# Mutating a minibinder against a SpoIIAA-like protein

The target is a SpoIIAA-like protein from Flavobacteriia.

Target sequence: MNITYEKHSLYPEAILIRNFVGKVVANDIIESWKYLYKHQLINDSTKGLINNLQGCELMMDLESFTLLLNYMKSMKYIKNIKIAVIADNPKTIIFPILGHEQERELNIKPFSTMDAAVNWVLLDMSV

Starting binder sequence: SRARRLADEEAADEIFDRIADIAIERFRAVKRAAKNGDSEKSFKLRIEKLFEEIERAWDREFGR

Folding the sequences together gives this model.
Amino acid sequence: MNITYEKHSLYPEAILIRNFVGKVVANDIIESWKYLYKHQLINDSTKGLINNLQGCELMMDLESFTLLLNYMKSMKYIKNIKIAVIADNPKTIIFPILGHEQERELNIKPFSTMDAAVNWVLLDMSV
Amino acid sequence: SRARRLADEEAADEIFDRIADIAIERFRAVKRAAKNGDSEKSFKLRIEKLFEEIERAWDREFGR
């Protein structure tokens, strides 16, 4: 299982990209969040985290999704960032949608392309 | 060409929005049933039905 991290080439301080390869279980995502926190790869300058799930197989059911969601709710900084999911199958679409519907402060949304995800993450609400 | 790629991306985004609307509406109905005393087993069946509906919507829009 490979999860790799890269800063966006045009917006390296605002956008961190997680690339997912192969079969992904909820614990992989939880451990990745722990890694991001431990190494401060998400900080006060981070506007969004883009999860690229294209080509991966999301091995998630309702029970494991609930565990992931509860872990994400426990993170203090989660409400301050947008989480984009680049999706190419029904599971990679449905779980971000359900996550946001279940937890309003979780700013998570699926997209079909990197460009769409970047645009959404950088969309600021002015006063 | 680039124009074709842009049009394909916009079409996919519109489909994602339609699928999101379906998922939100159905999930809200599942939550209402749960608040009205739905059993845990019945809740899980409603969620499975939701996933089936989304898979059908996906197949209708992107596949066969």

All structures and binding outcomes here come from computational prediction; none has been measured.

1. The first mutant is A20V/I54T. In the starting design, the first parent, A20 on binder helix 1 touches target I97, and I54 on helix 2 touches target I94. Applied to this parent, the pair strongly favors predicted binding and is kept. V20 now also reaches target P110, and T54 adds target P90. Binder K31 gains a hydrogen bond to the backbone of target E101, while binder I19 leaves target I93. The two short, branched side chains may fit this nonpolar surface better, though neither is tested alone.

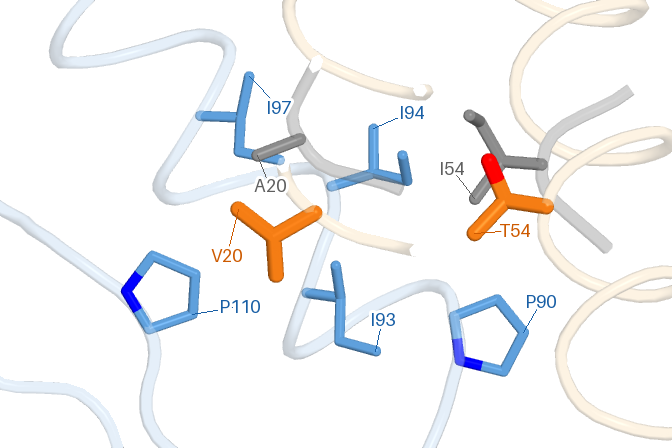
I54T and A20V beside target P90, I93, I94, I97 and P110, with old side chains gray, new ones orange and target residues blue. In every panel, a dashed line is a polar contact in that particular model; the discussion ignores those that don't recur across predictions.

2. F27Q/E55H replaces a helix 1 ring lying against target L98, E101 and Q102, and a helix 2 glutamate resting on target P90. With both in place, predicted binding falls steeply, so the parent stays. The mutant cannot be placed reliably on the target, leaving no contacts to explain the loss.

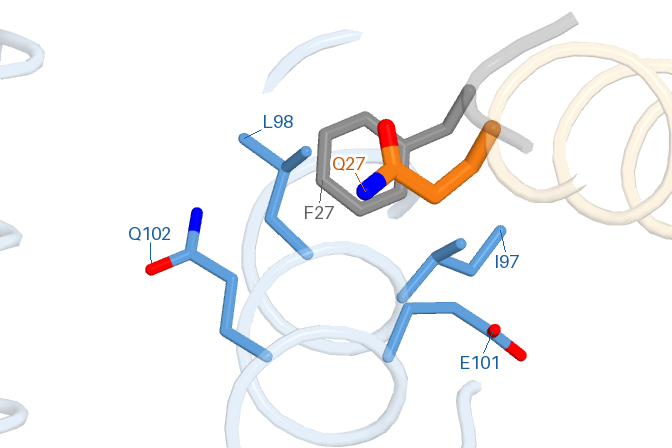
F27Q with target I97, L98, E101 and Q102.

3. Next is K31L/A34K, on helix 1. K31 forms a salt bridge and a backbone hydrogen bond with target E101; A34 has no lasting contact. Modelled binding comes out stronger than for the parent, and this mutant takes its place. L31 lies against target E101, while K34 finds no steady partner. Nonpolar packing may be worth more here than an exposed charge pair that competes with water, but K34 could contribute indirectly.

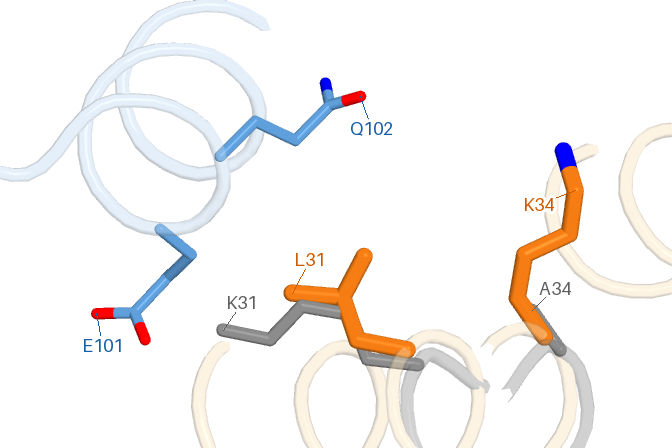
K31L and A34K with target E101 and Q102.

4. V20Y/F27M/I47M/F51V alters both helices. V20 touches target P110, F27 spans target I97, L98, E101 and Q102, I47 meets target L62, and F51 covers target K91, I94 and F95. As a result of these mutations, predicted affinity decreases, and none is kept. Y20 adds target I97 and K109, and M47 retains its partner, but M27 loses target Q102 and V51 holds only target I94. Lost packing or a crowded tyrosine could be responsible.

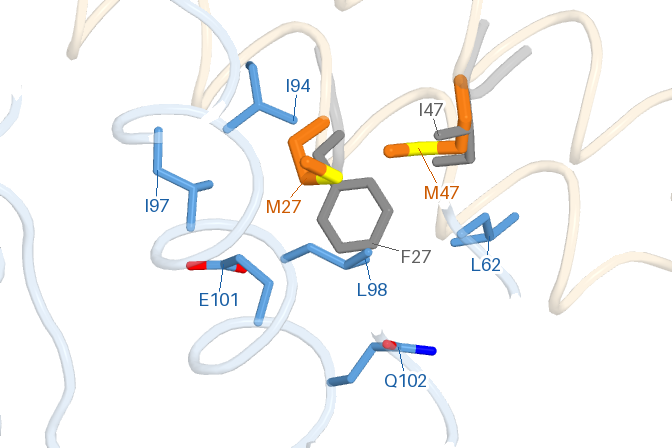
F27M and I47M with target L62, I94, I97, L98, E101 and Q102.

5. In D13E/L31I/L50K/E55D, the original D13 hydrogen-bonds to target S112, while L31, L50 and E55 touch target E101, I94 and P90, respectively. This mutant is predicted to bind far more loosely than the parent and is dropped. E13 bonds to target T113, D55 stays on target P90, and I31 covers target L98, E101 and Q102 as binder F27 shifts away from them. K50 only grazes target I94. Putting a charge beside that hydrophobic residue is one plausible cost.

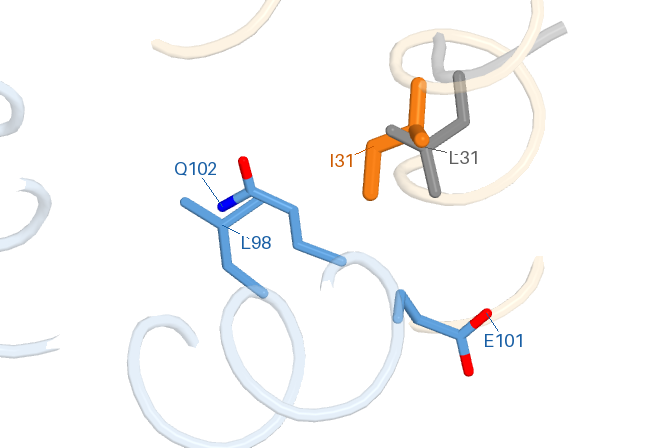
L31I with target L98, E101 and Q102.

6. R28E/K44R changes an arginine that lies against target E101 in a salt bridge, and a lysine that brushes target L62. Applied to the parent, it strongly disfavors computed binding and is set aside. E28 puts negative charge next to the negative target E101, whereas R44 sits much as the lysine did. Exchanging attraction for repulsion at position 28 is the likely cause.

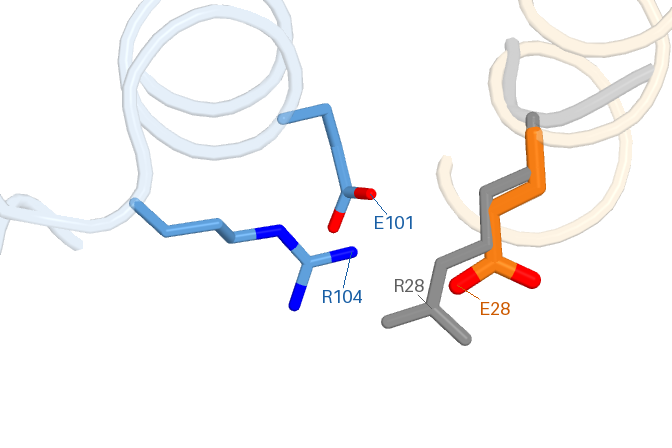
R28E with target E101 and R104.

7. F16L/F27L replaces two rings on helix 1. F16 sits among target A87, I93, P110, F111 and S112, and F27 against target I97, L98, E101 and Q102. With the leucines in place, predicted binding falls, and the parent stands. L16 loses target A87 and P110, L27 loses target Q102, and binder V20 also leaves P110. New contacts from binder E9 and D13 to target T113 apparently cannot offset the thinner packing.

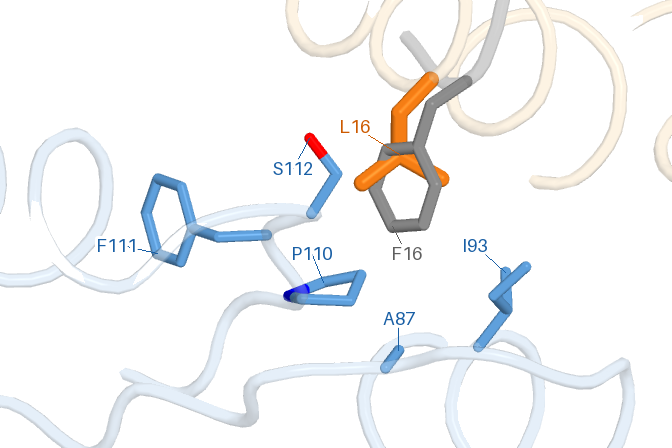
F16L with target A87, I93, P110, F111 and S112.

8. F27A/W58M changes that same F27 along with W58, which lies across target D88, N89, P90 and I93. Computed binding comes out stronger, making this the new parent. A27 scarcely reaches target I97 and L98, and M58 keeps only target I93, but binder L31 gains target Q102 and binder T54 gains target I93. Removing bulk may let the helices settle more comfortably, although the contacts alone do not explain the gain.

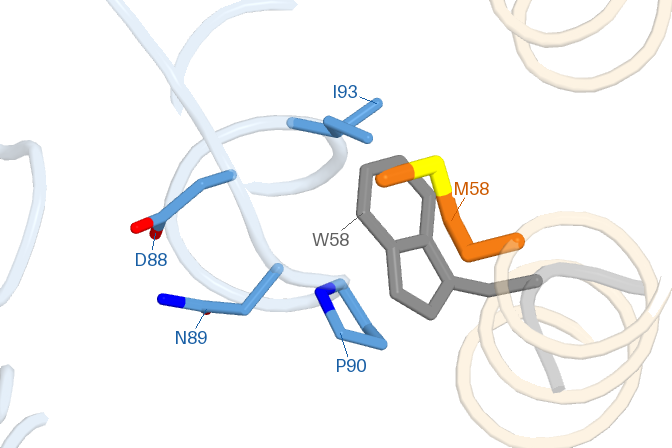
W58M with target D88, N89, P90 and I93.

9. K44R/E53D preserves both charges on helix 2. K44 forms a salt bridge with target E63, and E53 has no stable target partner. Predicted affinity holds, and the parent is retained. R44 keeps the bridge and adds contact with target L62, while D53 remains unengaged. Lysine and arginine seem interchangeable here, which supports blaming R28E in mutant 6.

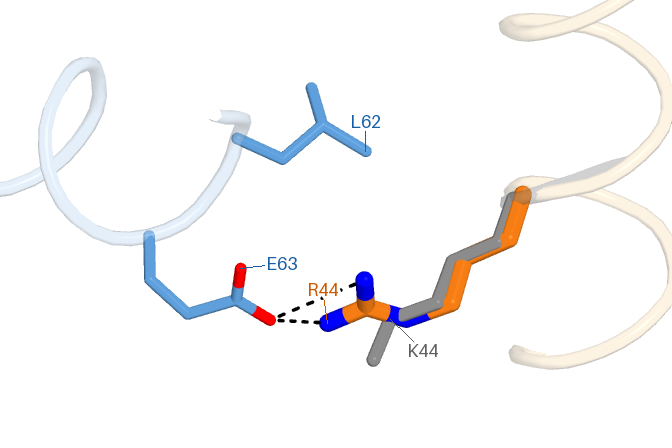
K44R with target L62 and E63.

10. L31D/E55P replaces the leucine now lying on target L98, E101 and Q102 and the glutamate on target P90. The mutant is expected to bind far more loosely and is discarded. No dependable bound arrangement emerges, so any explanation rests on general chemistry: aspartate could repel target E101, and proline, lacking a backbone amide hydrogen, could disrupt helix 2.

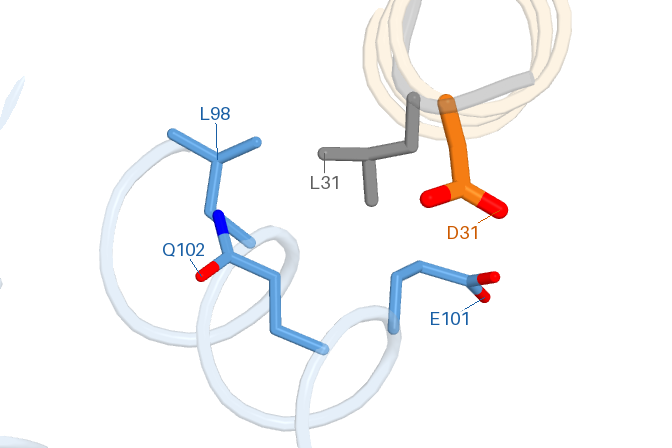
L31D with target L98, E101 and Q102.

11. D13Y/L50Y puts tyrosines where D13 hydrogen-bonds to target S112 and T113 and where L50 touches target I94. Applied to the parent, it disfavors modelled binding and is not kept. Y13 bonds only to target T113. Y50 retains target I94 and bonds to the backbone of target P90, but binder V20, I47 and F51 lose target P110, L98 and I94, respectively. Although other contacts form, the large rings may unsettle the existing packing.

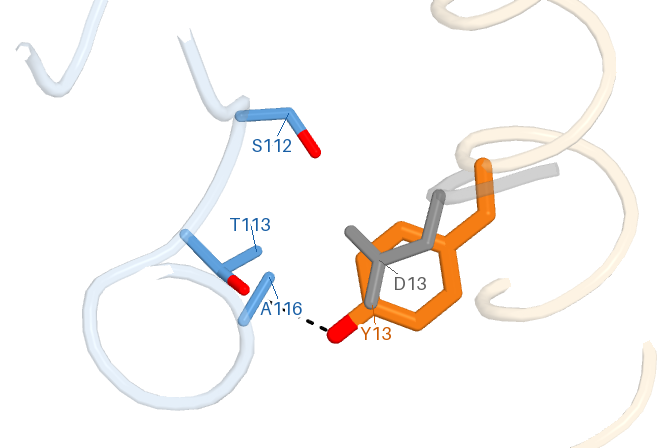
D13Y with target S112, T113 and A116.

12. F16L/M58I changes two residues that share target I93; F16 also touches target P110, F111 and S112. With the pair in place, computed binding falls sharply, and the parent stays. L16 loses target P110, while I58 adds target N89 and P90. The missing ring is again a suspect, and isoleucine, which branches close to the backbone, may suit the helix less than methionine.

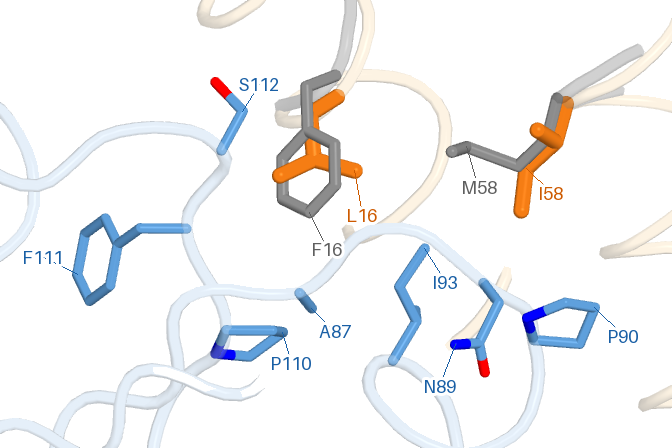
F16L and M58I with target A87, N89, P90, I93, P110, F111 and S112.

13. E9A/E48A removes two negative charges: E9 lies near the similarly charged target D115, and E48 has no regular contact. Predicted binding comes out about equal to that of the parent, which remains. Neither alanine engages the target. Any repulsion from E9 is probably mild, perhaps because water screens it.

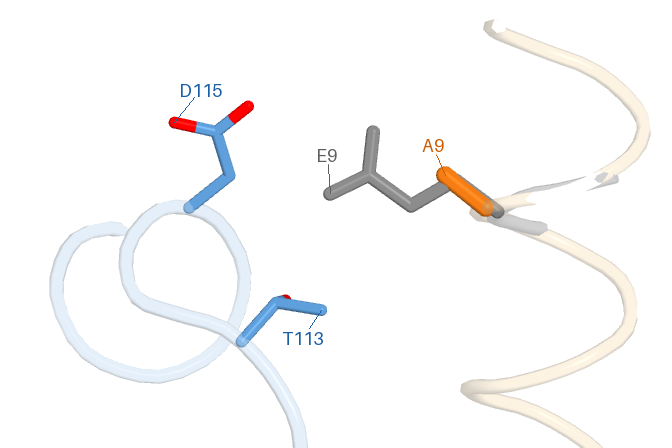
E9A with target T113 and D115.

14. E9H/F51V changes the same glutamate near target D115, plus the ring covering target P90, K91, I94 and F95. Modelled affinity holds, and the parent is unchanged. H9 has no steady partner, V51 keeps target P90 and I94, and binder M58 picks up target N89 and P90. The ring at position 51 appears dispensable in this parent, so F51V need not explain the loss in mutant 4.

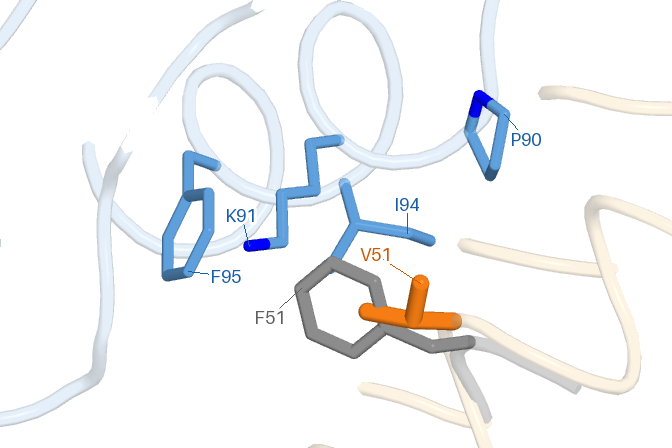
F51V with target P90, K91, I94 and F95.

15. F16L/E55M replaces the ring on target I93, P110, F111 and S112 and the glutamate on target P90. The prediction is for much looser binding, so neither mutation is carried forward. L16 loses target P110 and F111, while M55 stays on target P90. Extra contacts from binder D13 and M58 do not appear to compensate. Every F16L mutant has fared worse in the models, suggesting that leucine underfills this site, though it is never tested alone.

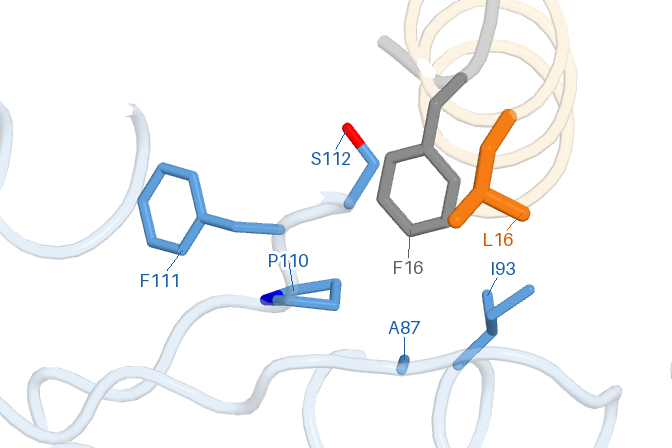
F16L with target A87, I93, P110, F111 and S112.

16. In A7T/D13E/D17Q/K44R, the original A7 and D17 have no steady contacts, D13 hydrogen-bonds to target S112 and T113, and K44 pairs with target E63. Applied to the parent, the set favors predicted binding and is adopted. E13 bonds to both the side chains and backbone of target S112 and T113, and rests against target F111, S112 and A116. Q17 bonds to the backbone of target P110. T7 stays unengaged, and R44 merely brushes target L62. Longer polar side chains at 13 and 17 probably reach the target backbone better, but D13E also appeared in mutant 5, so it guarantees no gain.

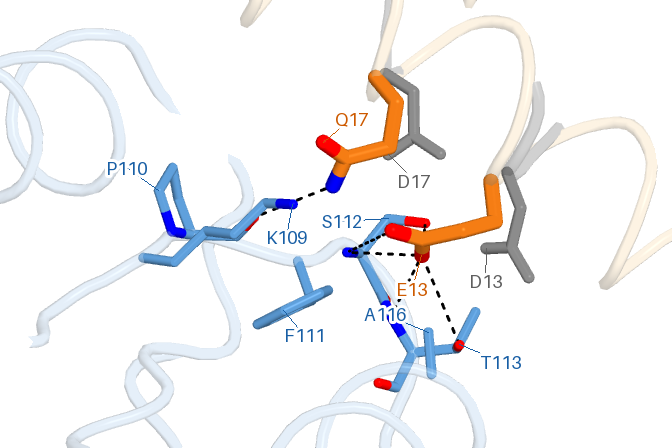
D13E and D17Q with target K109, P110, F111, S112, T113 and A116.

17. F16I/A27L changes the ring among target A87, I93, P110, F111 and S112, and the alanine just within reach of target I97 and L98. With both in place, modelled binding falls, and the parent is kept. I16 touches only target S112, while L27 meets target I97, L98 and E101. Added packing at 27 seemingly cannot replace what is lost at 16.

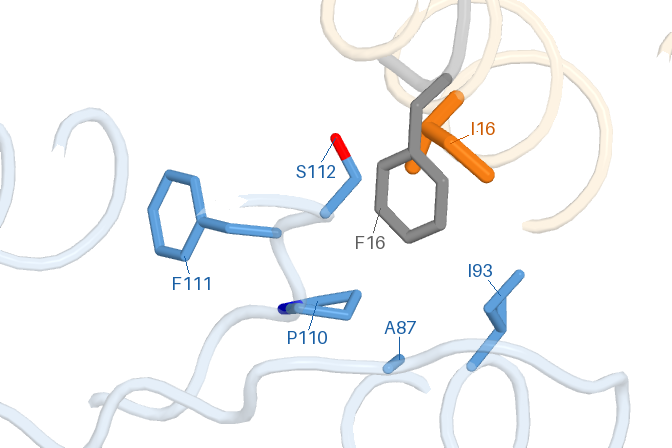
F16I with target A87, I93, P110, F111 and S112.

18. E9R/E13Y/F43M/I47M spans both helices. E9 touches target T113 near D115, E13 bonds to target S112 and T113, F43 skims target L62, and I47 meets target L62 and L98. Computed binding comes out weaker, and the mutant is dropped. R9 forms a salt bridge with target D115 and both methionines add packing, but Y13 keeps only target A116, and binder Q17 and V20 lose target P110. The lost hydrogen bonds probably outweigh the additions.

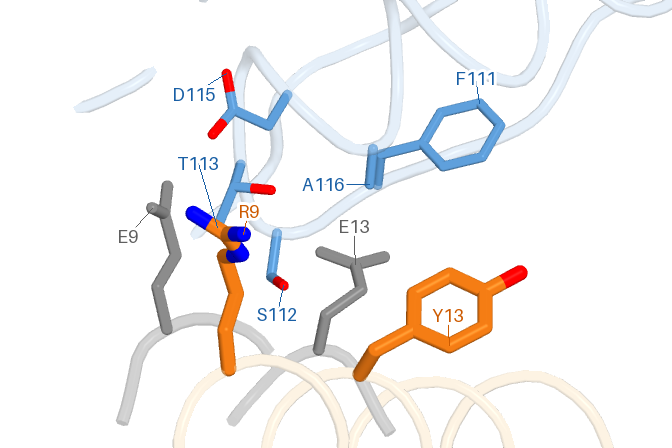
E13Y and E9R with target F111, S112, T113, D115 and A116.

19. A12Y/I19V alters an alanine that grazes target S112 and an isoleucine with no lasting contact. Predicted affinity holds, so the parent stays. Y12 lies against target S112, V19 remains unengaged, and binder T54 and M58 gain target P90. Binder E13, however, loses its packing against target S112 and its bond to the T113 backbone. The gains and losses may cancel.

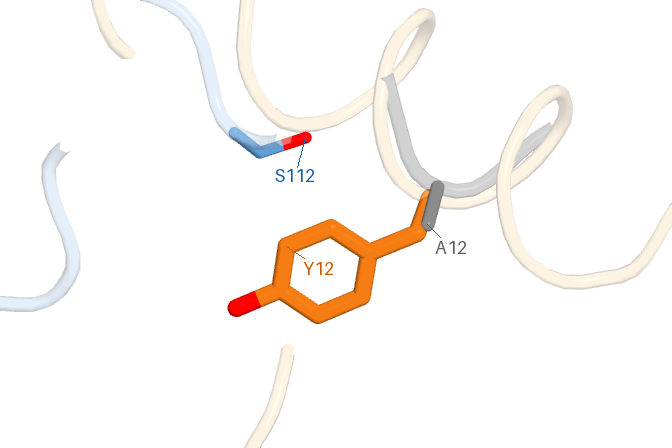
A12Y with target S112.

The best design overall is mutant 16, predicted to bind far better than the start and with a confidently modelled interface. It carries A7T/D13E/D17Q/A20V/F27A/K31L/A34K/K44R/I54T/W58M.

Final binder sequence: SRARRLTDEEAAEEIFQRIVDIAIERARAVLRAKKNGDSEKSFRLRIEKLFEETERAMDREFGR

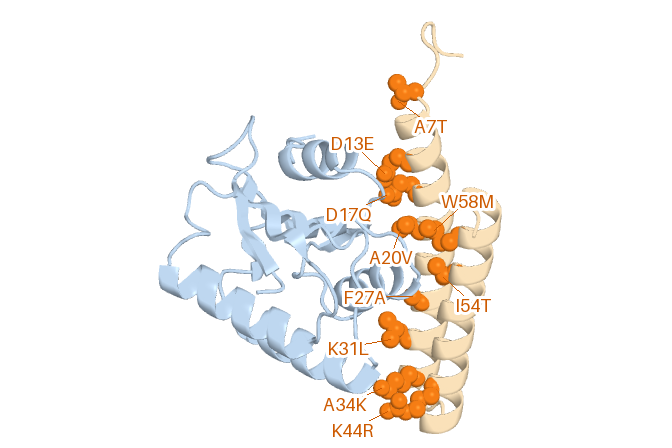
The whole final complex, with the target pale blue, the binder pale orange and side chains that differ from the start as orange spheres.

On binder helix 1, the predictions favor phenylalanine at 16, between target I93 and the strand bearing P110 and F111. Beside it they favor long polar side chains, E13 and Q17, that hydrogen-bond to the target backbone. Aliphatic V20 and I24 cover target P110 and I97, a positive residue at 28 pairs with target E101, and leucine at 31 lies over target L98, E101 and Q102. Position 27 can be small, at least alongside M58.

On helix 2, the predictions favor nonpolar side chains at 47, 50, 51 and 58, with threonine at 54, against target L62 and the helix running from P90 to L98. Binder E55 is worth keeping, since every mutant replacing it shows a large predicted loss, although each carries other mutations. Binder positions 9, 12, 19, 44, 48 and 53 appear to tolerate some change, and 51 can accept valine.

The models argue against shrinking binder F16, placing negative charge near target E101 or lysine against target I94, putting proline in helix 2, and introducing tyrosine at binder positions 13, 20 or 50. These cautions all come from combined mutations, and several show that new contacts need not improve predicted binding when established ones are lost.